Changing a nanobody against the Zitchvirus minor tail protein

The target is the Zitchvirus minor tail protein, possibly a single domain of it: MMTPVTADEIAAFRKAGRGSELWWHAEYGAVPVRDPLPVGAVYLMPWDRAWFDQWGGDWSAAADQINGLLLAQGLIDDPDEADEAERIEP

The starting nanobody, numbered sequentially rather than by an antibody scheme: QVQLQESGGGLVQAGGSLKLSCTASGLILLFNQIGWFRQIARKKREFVASINNNTGDTNYLDSVKGRFIISRDDAKNTLYLQMNSLKPEDTAVYYCAATFSDGAILSEEDVLYWGQGTQVTVSS

Predicted starting complex, target first:
Amino acid sequence: MMTPVTADEIAAFRKAGRGSELWWHAEYGAVPVRDPLPVGAVYLMPWDRAWFDQWGGDWSAAADQINGLLLAQGLIDDPDEADEAERIEP
Amino acid sequence: QVQLQESGGGLVQAGGSLKLSCTASGLILLFNQIGWFRQIARKKREFVASINNNTGDTNYLDSVKGRFIISRDDAKNTLYLQMNSLKPEDTAVYYCAATFSDGAILSEEDVLYWGQGTQVTVSS
């Protein structure tokens, strides 16, 4: 089961503010600090203003950066491969 | 909390090679700049090598150019430093270093997160 990080989750992380940390879970997606964390949560990064500022509010681009790394580590599946698997071949 | 951890240090003869690794508790490649510093005795830690994760640009201390190669492996969440043609003057504690700032990492004041350090000793 895969749950890519979404732009809305990045926006929520931004709102959570200094001192929060971003975690990722295969079922729940990206979550700012929650107590208790779900079993199997993977730590991604601390809250950092410079990291947010580079995106100029483009949270989809920020999510793409994180999802690229999750894909490289095998934690999520390539969405293009999932779409191809559903296609009917002649 | 981000934690950086180095490994791969040790004792080697001059002319030898070592490969250092750095891993992180979070995604190390989300930092804008990651790299290596070294500390000789009680001096400030000096810059050795870095990668800008946004541009792919690498930078090296002049005295290590052509001998040291910085690299990364996204799948393993790992930063490497391949150190070749080692000299006694390369003897130091080597630190993994990272920042979210997009500015160049040139001095220890630019670094936001440090590893614990790994000793490299090059004998004559």
């Amino acid at each position: 089961m895969m749950t890519p990080v979404t732009a809305d989750e990045i926006a929520a992380f931004r709102k959570a503010g200094r001192g929060s940390e971003l975690w990722w879970h295969a079922e729940y997606g990206a979550v700012p600090v929650r107590d208790p964390l779900p079993v199997g949560a993977v730590y991604l990064m601390p809250w950092d203003r410079a990291w947010f500022d580079q995106w100029g509010g483009d949270w989809s681009a920020a999510a793409d950066q994180i999802n690229g790394l999750l894909l490289a580590q095998g934690l999520i599946d390539d969405p293009d491969e999932a779409d191809e698997a559903e296609r009917i071949e002649p | 909390q981000v934690q950086l951890q180095e490994s791969g240090g040790g004792l080697v003869q001059a002319g030898g090679s070592l490969k250092l690794s750095c891993t992180a508790s979070g995604l190390i490649l989300l930092f804008n700049q990651i790299g290596w510093f070294r500390q000789i005795a009680r001096k400030k830690r000096e810059f050795v090598a870095s990668i800008n994760n946004n541009t792919g640009d690498t930078n090296y201390l002049d005295s290590v150019k052509g001998r040291f190669i910085i690299s990364r492996d996204d799948a393993k969440n790992t930063l490497y430093l391949q150190m070749n043609s080692l000299k006694p003057e390369d003897t130091a504690v080597y630190y993994c270093a990272a920042t979210f700032s997009d500015g160049a990492i040139l001095s220890e004041e630019d670094v936001l997160y440090w590893g614990q350090g790994t000793q490299v000793t090059v004998s004559s």

Every structure and outcome here comes from computed predictions, and no affinity has been measured.

1. Q: In the binder's CDR3, Phe100 rests against target Met45, Pro46, Asp48 and Trp51. Going by the predictions, should changing phenylalanine 100 to lysine be avoided? A: Yes, predicted binding drops sharply, and the starting sequence remains the working design. The model cannot place this variant with confidence. A flexible, charged chain is probably a poor substitute for a flat ring on this largely nonpolar patch, even with Asp48 nearby.

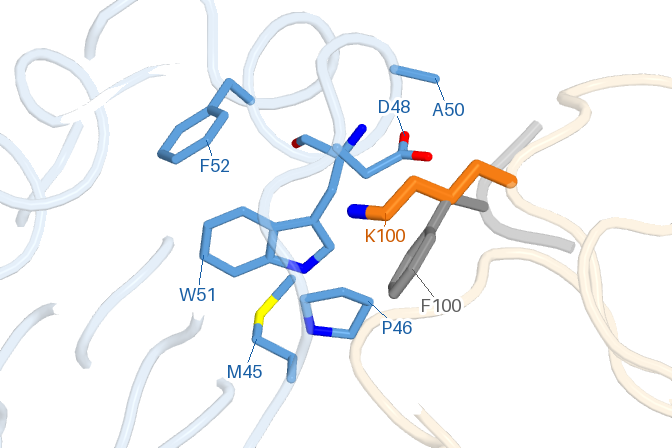
Phenylalanine 100 to lysine, overlaid on the earlier pose near target Met45, Pro46, Asp48 and Trp51, with the old side chain gray, the new one orange and target residues blue. Only one of the repeated predictions is pictured each time, with dashes for its possible hydrogen bonds; the text follows the consensus of the predictions, so the two can differ.

2. Q: Binder Leu27, in CDR1, forms a backbone-to-backbone hydrogen bond with target Leu44 and packs against Leu44 and Leu69. Would leucine 27 to tyrosine be a predicted step backward? A: Yes, modelled binding worsens, so Leu27 stays. No reliable pose emerges. Tyrosine could make the same backbone bond, which suggests that its larger ring and hydroxyl fit poorly between the target's leucines.

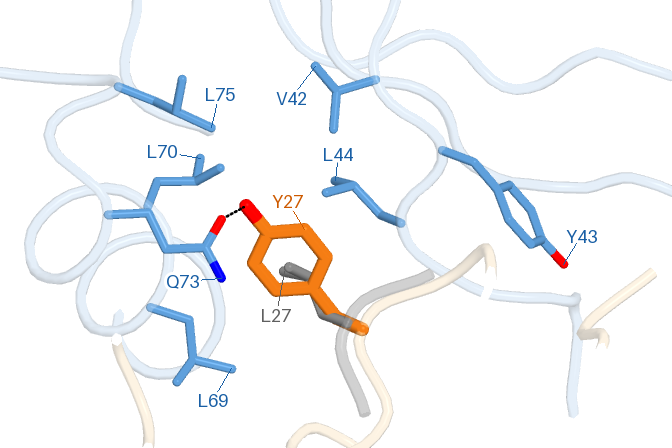
Leucine 27 to tyrosine, with target Tyr43, Leu44, Leu69 and Leu70.

3. Q: Binder Leu29, also in CDR1, lies against target Leu69. Answer with up, down or flat: where does leucine 29 to glycine send predicted binding? A: Up, by a wide margin, and this becomes the working design. Gly29 only grazes target Gln65 and Leu69, but neighbouring binder Leu30 now reaches target Leu44. Binder Asn32 loses its hydrogen bond to target Gln54, and binder Tyr113 eases away from target Pro46. Glycine's small size and backbone freedom may let the loop seat Leu30 better.

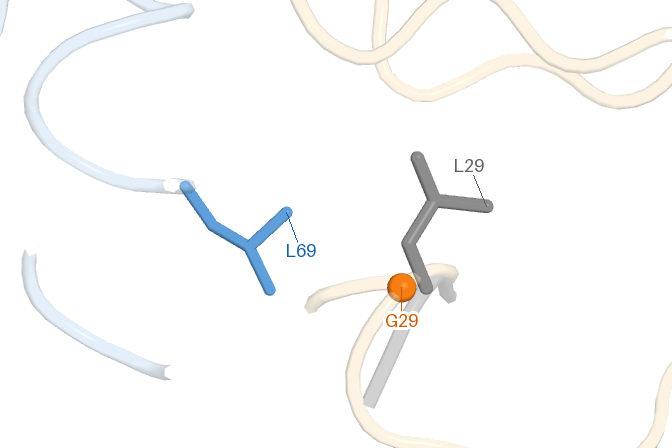
Leucine 29 to glycine, beside target Leu69.

4. Q: Binder Leu27 sits against target Leu44 and Leu69, and binder Phe100 covers the patch around target Met45 and Trp51. How does leucine 27 to tyrosine with phenylalanine 100 to leucine stack up against the working design on predicted binding? A: Far behind it, and neither change is kept. The pose is too uncertain to read. Tyr27 is already unfavorable alone, and Leu100 may add to the loss by covering less surface, but this design cannot separate them.

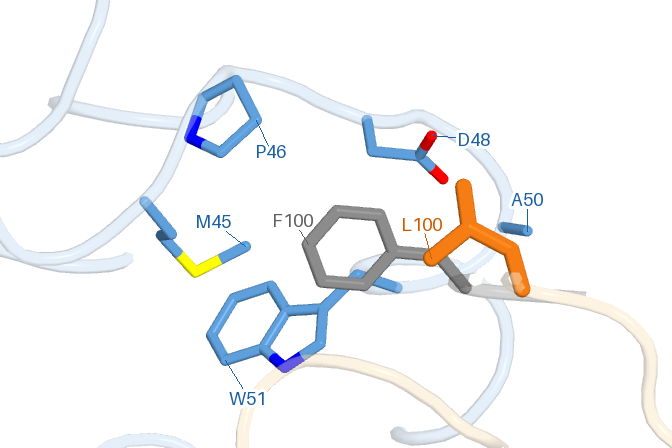
Phenylalanine 100 to leucine, overlaid on the earlier pose near target Met45, Pro46, Asp48 and Trp51.

5. Q: In CDR2, binder Asn54 hydrogen-bonds to target Gln54. Hypothetically, would asparagine 54 to aspartate make modelled binding worse or better? A: Much worse, so Asn54 stays. The model finds no convincing placement. Aspartate has almost the same shape, but it is negative and has no side-chain hydrogen bond donor. Either difference could matter against this acidic target.

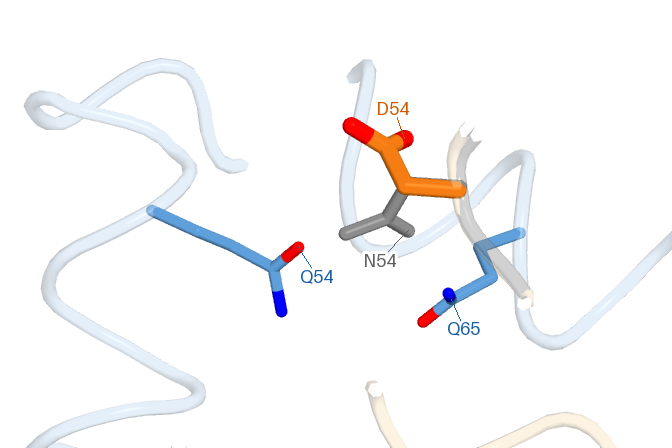
Asparagine 54 to aspartate, overlaid on the earlier pose near target Gln54 and Gln65.

6. Q: Binder Phe100 contacts target Met45, Pro46, Asp48 and Trp51. Should I expect phenylalanine 100 to tryptophan to boost binding? A: No, expect a decline, and Phe100 stays. Trp100 touches the same residues, and binder Asn32 regains its hydrogen bond to target Gln54. These contacts do not explain the loss, though the larger ring may fit less comfortably.

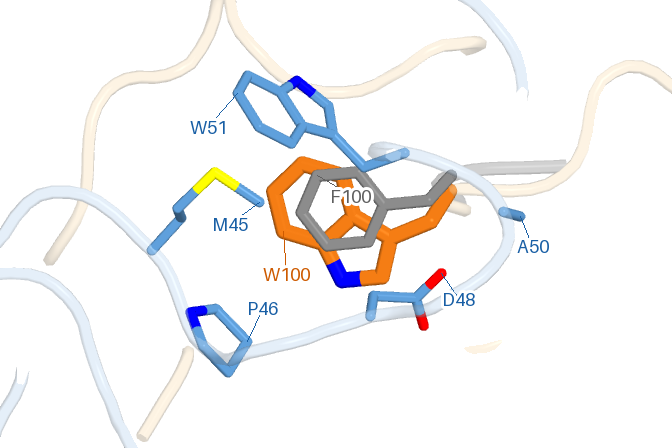
Phenylalanine 100 to tryptophan, with target Met45, Pro46, Asp48 and Trp51.

7. Q: Binder Gly26, in CDR1, brushes target Tyr43 and Leu44, while binder Leu112, in CDR3, just reaches target Asp48. Should glycine 26 to serine with leucine 112 to aspartate be avoided, according to the model? A: No, the pair boosts predicted binding, and both changes enter the working design. Ser26 packs against Tyr43, a plausible source of the gain. Asp112 puts a negative charge near Asp48, which would normally be unfavorable. Neither change is tested alone, so neither can take the credit.

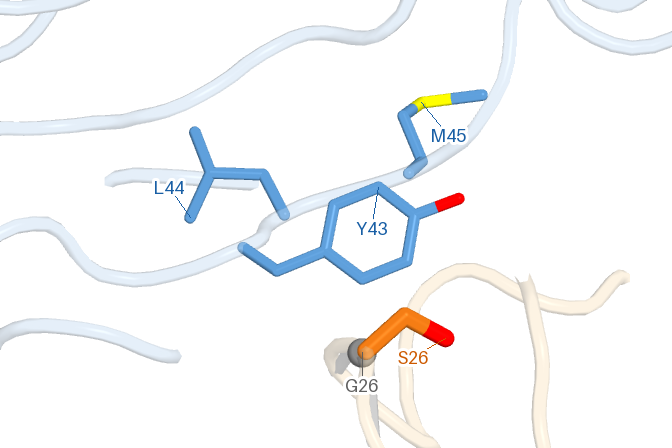
Glycine 26 to serine, with target Tyr43, Leu44 and Met45.

8. Q: Binder Gly29 skims target Gln65 and Leu69, and binder Leu30 nestles among target Leu44, Met45, Gln65, Ile66 and Leu69. Would glycine 29 to arginine with leucine 30 to phenylalanine be a step backward? A: Yes, predicted binding worsens greatly, and the pair is discarded. No dependable pose results. Arginine restores bulk where removing it helps, and phenylalanine may crowd the space that Leu30 fills. Either could be responsible.

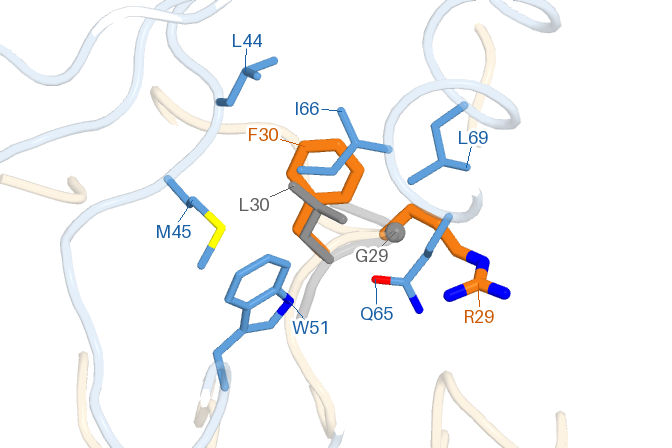
Glycine 29 to arginine and leucine 30 to phenylalanine, with target Leu44, Met45, Gln65, Ile66 and Leu69.

9. Q: Binder Tyr113, in CDR3, makes only glancing contact with target Pro46. Up, down or flat: how does tyrosine 113 to arginine affect computed binding? A: Down, so Tyr113 stays. Arg113 is just as marginal against Pro46. In the binder's framework, Val2 gains packing on target Tyr43, while Gln1 loses its backbone hydrogen bond to that residue. The effect may therefore be indirect, through a shift of the binder's N-terminus.

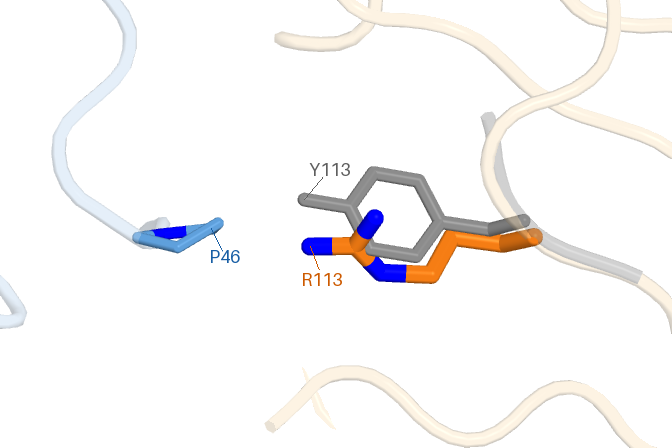
Tyrosine 113 to arginine, beside target Pro46.

10. Q: Binder Phe100 lies on target Met45, Pro46, Asp48 and Trp51, and its neighbour Ser101 lightly touches target Ala50. How does phenylalanine 100 to histidine with serine 101 to histidine compare with the working design on predicted binding? A: It falls far behind and is set aside. His101 packs against Ala50, and His100 keeps the old contacts except Trp51. A smaller, more polar ring that misses Trp51 is a plausible cause, although His101 may share the blame.

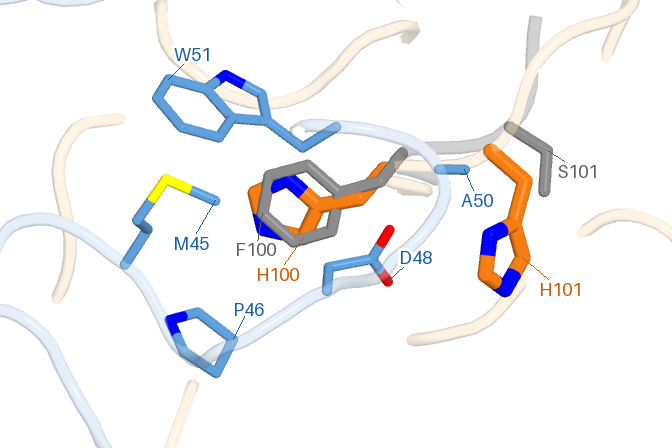
Phenylalanine 100 and serine 101 each changed to histidine, with target Met45, Pro46, Asp48, Ala50 and Trp51.

11. Q: Binder Asn54 makes a hydrogen bond with target Gln54. Would asparagine 54 to arginine make this binder worse or better in the model? A: Neither, as predicted binding is about the same, and the working design keeps Asn54. Arg54 preserves the hydrogen bond and also packs against Gln54. Asparagine and arginine can both donate hydrogen bonds, whereas aspartate's side chain cannot, so donating may matter more here than size.

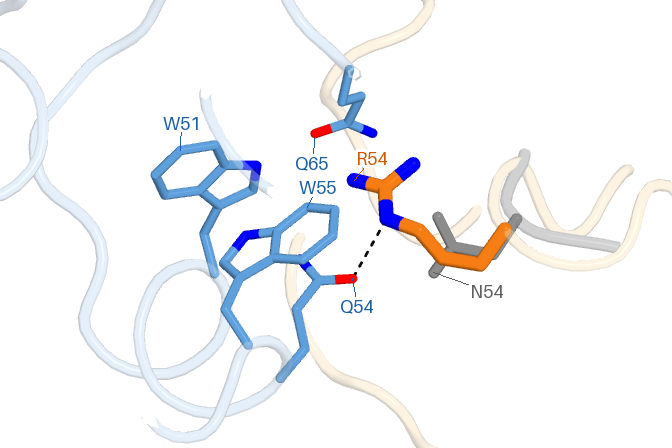
Asparagine 54 to arginine, with target Trp51, Gln54, Trp55 and Gln65.

12. Q: Binder Ser26 leans on target Tyr43, and binder Leu27 packs against target Leu44 and Leu69 while bonding to the Leu44 backbone. Should I expect serine 26 to glycine with leucine 27 to alanine to boost binding? A: No, expect a steep decline, and both changes are dropped. Gly26 only brushes Tyr43 and Leu44. Ala27 keeps the backbone bond but loses the side-chain packing. That bond alone seems insufficient, though the loss cannot be divided between the two positions.

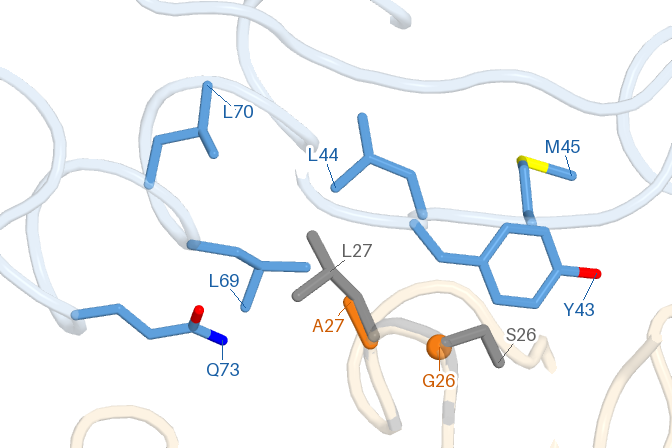
Serine 26 to glycine and leucine 27 to alanine, with target Tyr43, Leu44 and Leu69.

13. Q: Binder Ser26 touches target Tyr43, and binder Asn54 hydrogen-bonds to target Gln54. Should serine 26 to aspartate with asparagine 54 to threonine be avoided? A: Yes, predicted binding drops heavily, and the working design is unchanged. Asp26 still packs against Tyr43, but Thr54 scarcely reaches Gln54 and the hydrogen bond is gone. Threonine can donate a hydrogen bond but may be too short here. The added negative charge at position 26 could also contribute.

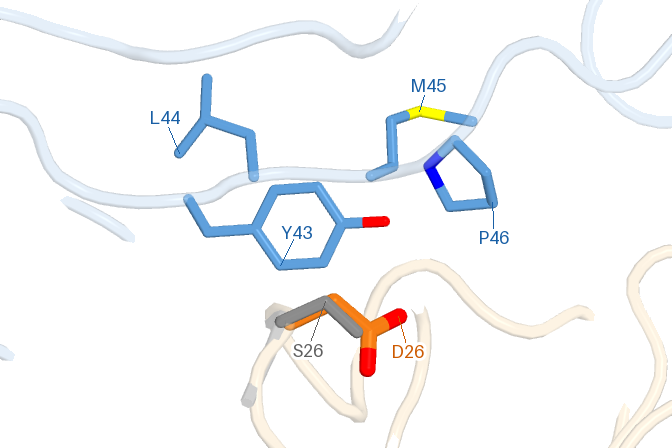
Serine 26 to aspartate, with target Tyr43, Leu44, Met45 and Pro46.

14. Q: Binder Gly29 has only faint contact with target Gln65 and Leu69. Would glycine 29 to tyrosine be a step backward in the predictions? A: Yes, modelled binding worsens, so Gly29 stays. Tyr29 packs against Leu69, as the original leucine does. Both trail glycine, which suggests that room or flexibility in this loop is worth more than the extra contact.

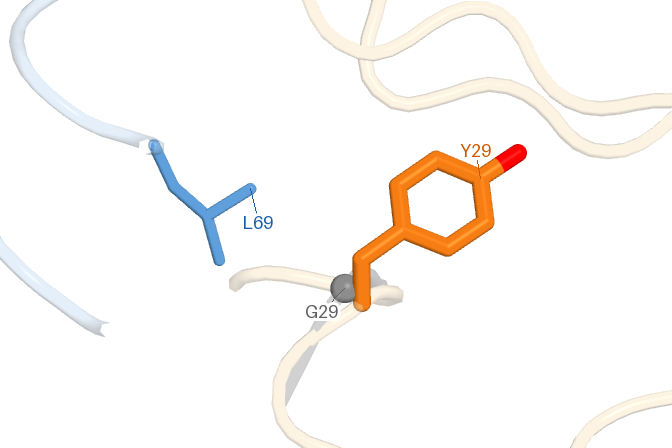
Glycine 29 to tyrosine, beside target Leu69.

15. Q: Binder Phe100 spans target Met45, Pro46, Asp48 and Trp51. Up, down or flat: what does phenylalanine 100 to serine do to predicted binding? A: Down, and Phe100 is retained. Ser100 hydrogen-bonds to Asp48 but gives up the ring's packing. Binder Gln1 loses its backbone bond to target Tyr43, and binder Asp112 is no longer close to Asp48. The new bond and reduced charge repulsion apparently do not make up for what is lost.

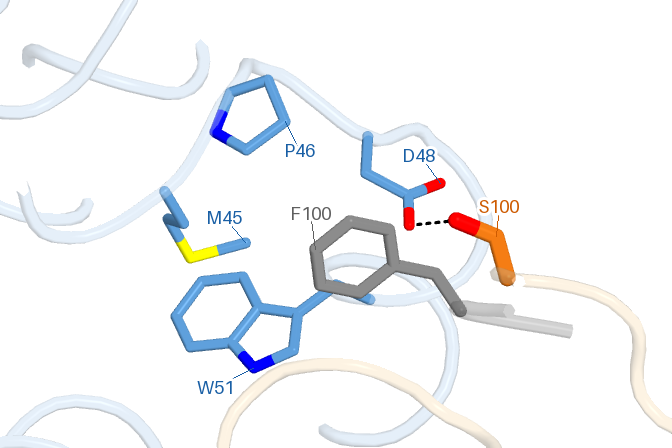
Phenylalanine 100 to serine, with target Met45, Pro46, Asp48 and Trp51.

16. Q: Binder Ser26 rests on target Tyr43, and binder Leu30 sits among target Leu44, Met45, Gln65, Ile66 and Leu69. How does serine 26 to aspartate with leucine 30 to tyrosine stack up on predicted binding? A: Far behind the working design, which stands. The model settles on no trustworthy pose. Tyrosine may be too large and polar for the space around Leu30, but Asp26 also appears in another unfavorable pair, so the cause is uncertain.

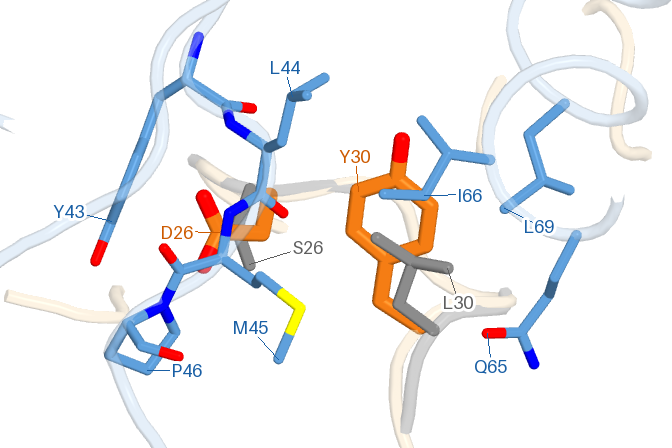
Serine 26 to aspartate and leucine 30 to tyrosine, overlaid on the earlier pose near target Tyr43, Leu44, Met45, Ile66 and Leu69.

17. Q: Binder Leu30 packs between the target's Leu44 and Met45 strand and its Gln65 to Leu69 helix, while binder Tyr113 grazes target Pro46. Hypothetically, would leucine 30 to tyrosine with tyrosine 113 to phenylalanine make computed binding worse or better? A: Much worse, and neither is carried forward. The placement is unreliable. Phe113 only removes a hydroxyl at the edge of the interface, so Tyr30 is the likelier cause, though it is not tested alone.

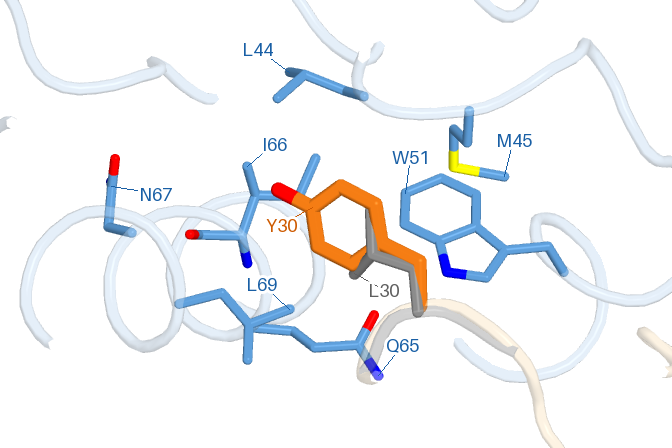
Leucine 30 to tyrosine, overlaid on the earlier pose near target Leu44, Met45, Gln65, Ile66 and Leu69.

18. Q: Binder Leu30 contacts target Leu44, Met45, Gln65, Ile66 and Leu69, and binder Ser101 just meets target Ala50. Should I expect leucine 30 to lysine with serine 101 to arginine to boost binding? A: No, expect a large decline, and the pair is not kept. There is no confident pose to inspect. Burying lysine's charge among mostly nonpolar residues is probably costly, and Arg101 may add a penalty of its own.

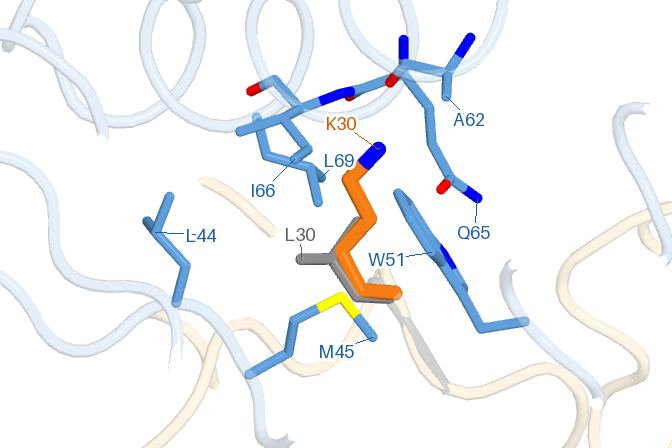
Leucine 30 to lysine, overlaid on the earlier pose near target Leu44, Met45, Gln65, Ile66 and Leu69.

The best design overall comes from design 7 and carries glycine 26 to serine, leucine 29 to glycine and leucine 112 to aspartate. Its predicted binding is far better than that of the start, and its interface is modelled with confidence.

Its sequence is: QVQLQESGGGLVQAGGSLKLSCTASSLIGLFNQIGWFRQIARKKREFVASINNNTGDTNYLDSVKGRFIISRDDAKNTLYLQMNSLKPEDTAVYYCAATFSDGAILSEEDVDYWGQGTQVTVSS

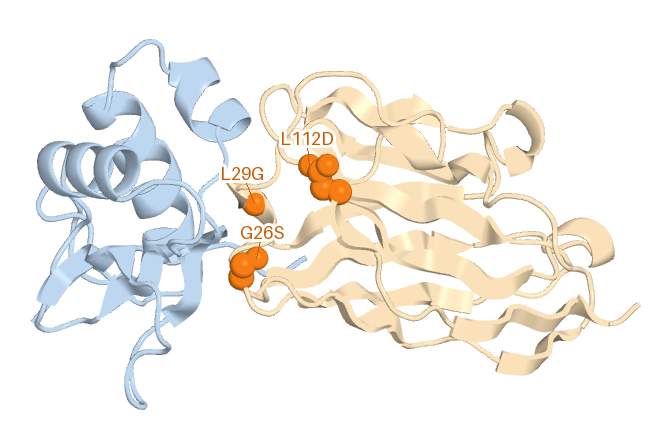
The whole final complex, with the target pale blue, the binder pale orange and side chains that differ from the start shown as orange spheres.

For this target, the predictions favor nonpolar side chains of the right size at binder positions 27, 30 and 100. Leu27 joins the backbone of target Leu44 and packs against Leu44 and Leu69. Leu30 fills the space between the target's strand and the helix bearing Ile66 and Leu69. Phe100 covers target Met45, Pro46, Asp48 and Trp51. Every design that replaces one of these residues fares worse, although position 30 is only ever changed alongside another.

Around that core, the predictions favor glycine at binder position 29 and a donor that reaches target Gln54 at position 54, either asparagine or arginine. Ser26 and Asp112 are supported only as a pair. The binder's framework also contributes, with Gln1 making backbone hydrogen bonds to target Glu21 and Tyr43, Val2 against Pro46 and Asp74 against Leu69. The predictions argue against bulk at position 29, aspartate at 54, arginine at 113, and larger rings or charged groups in the nonpolar core, and they show that an added contact need not mean a better design.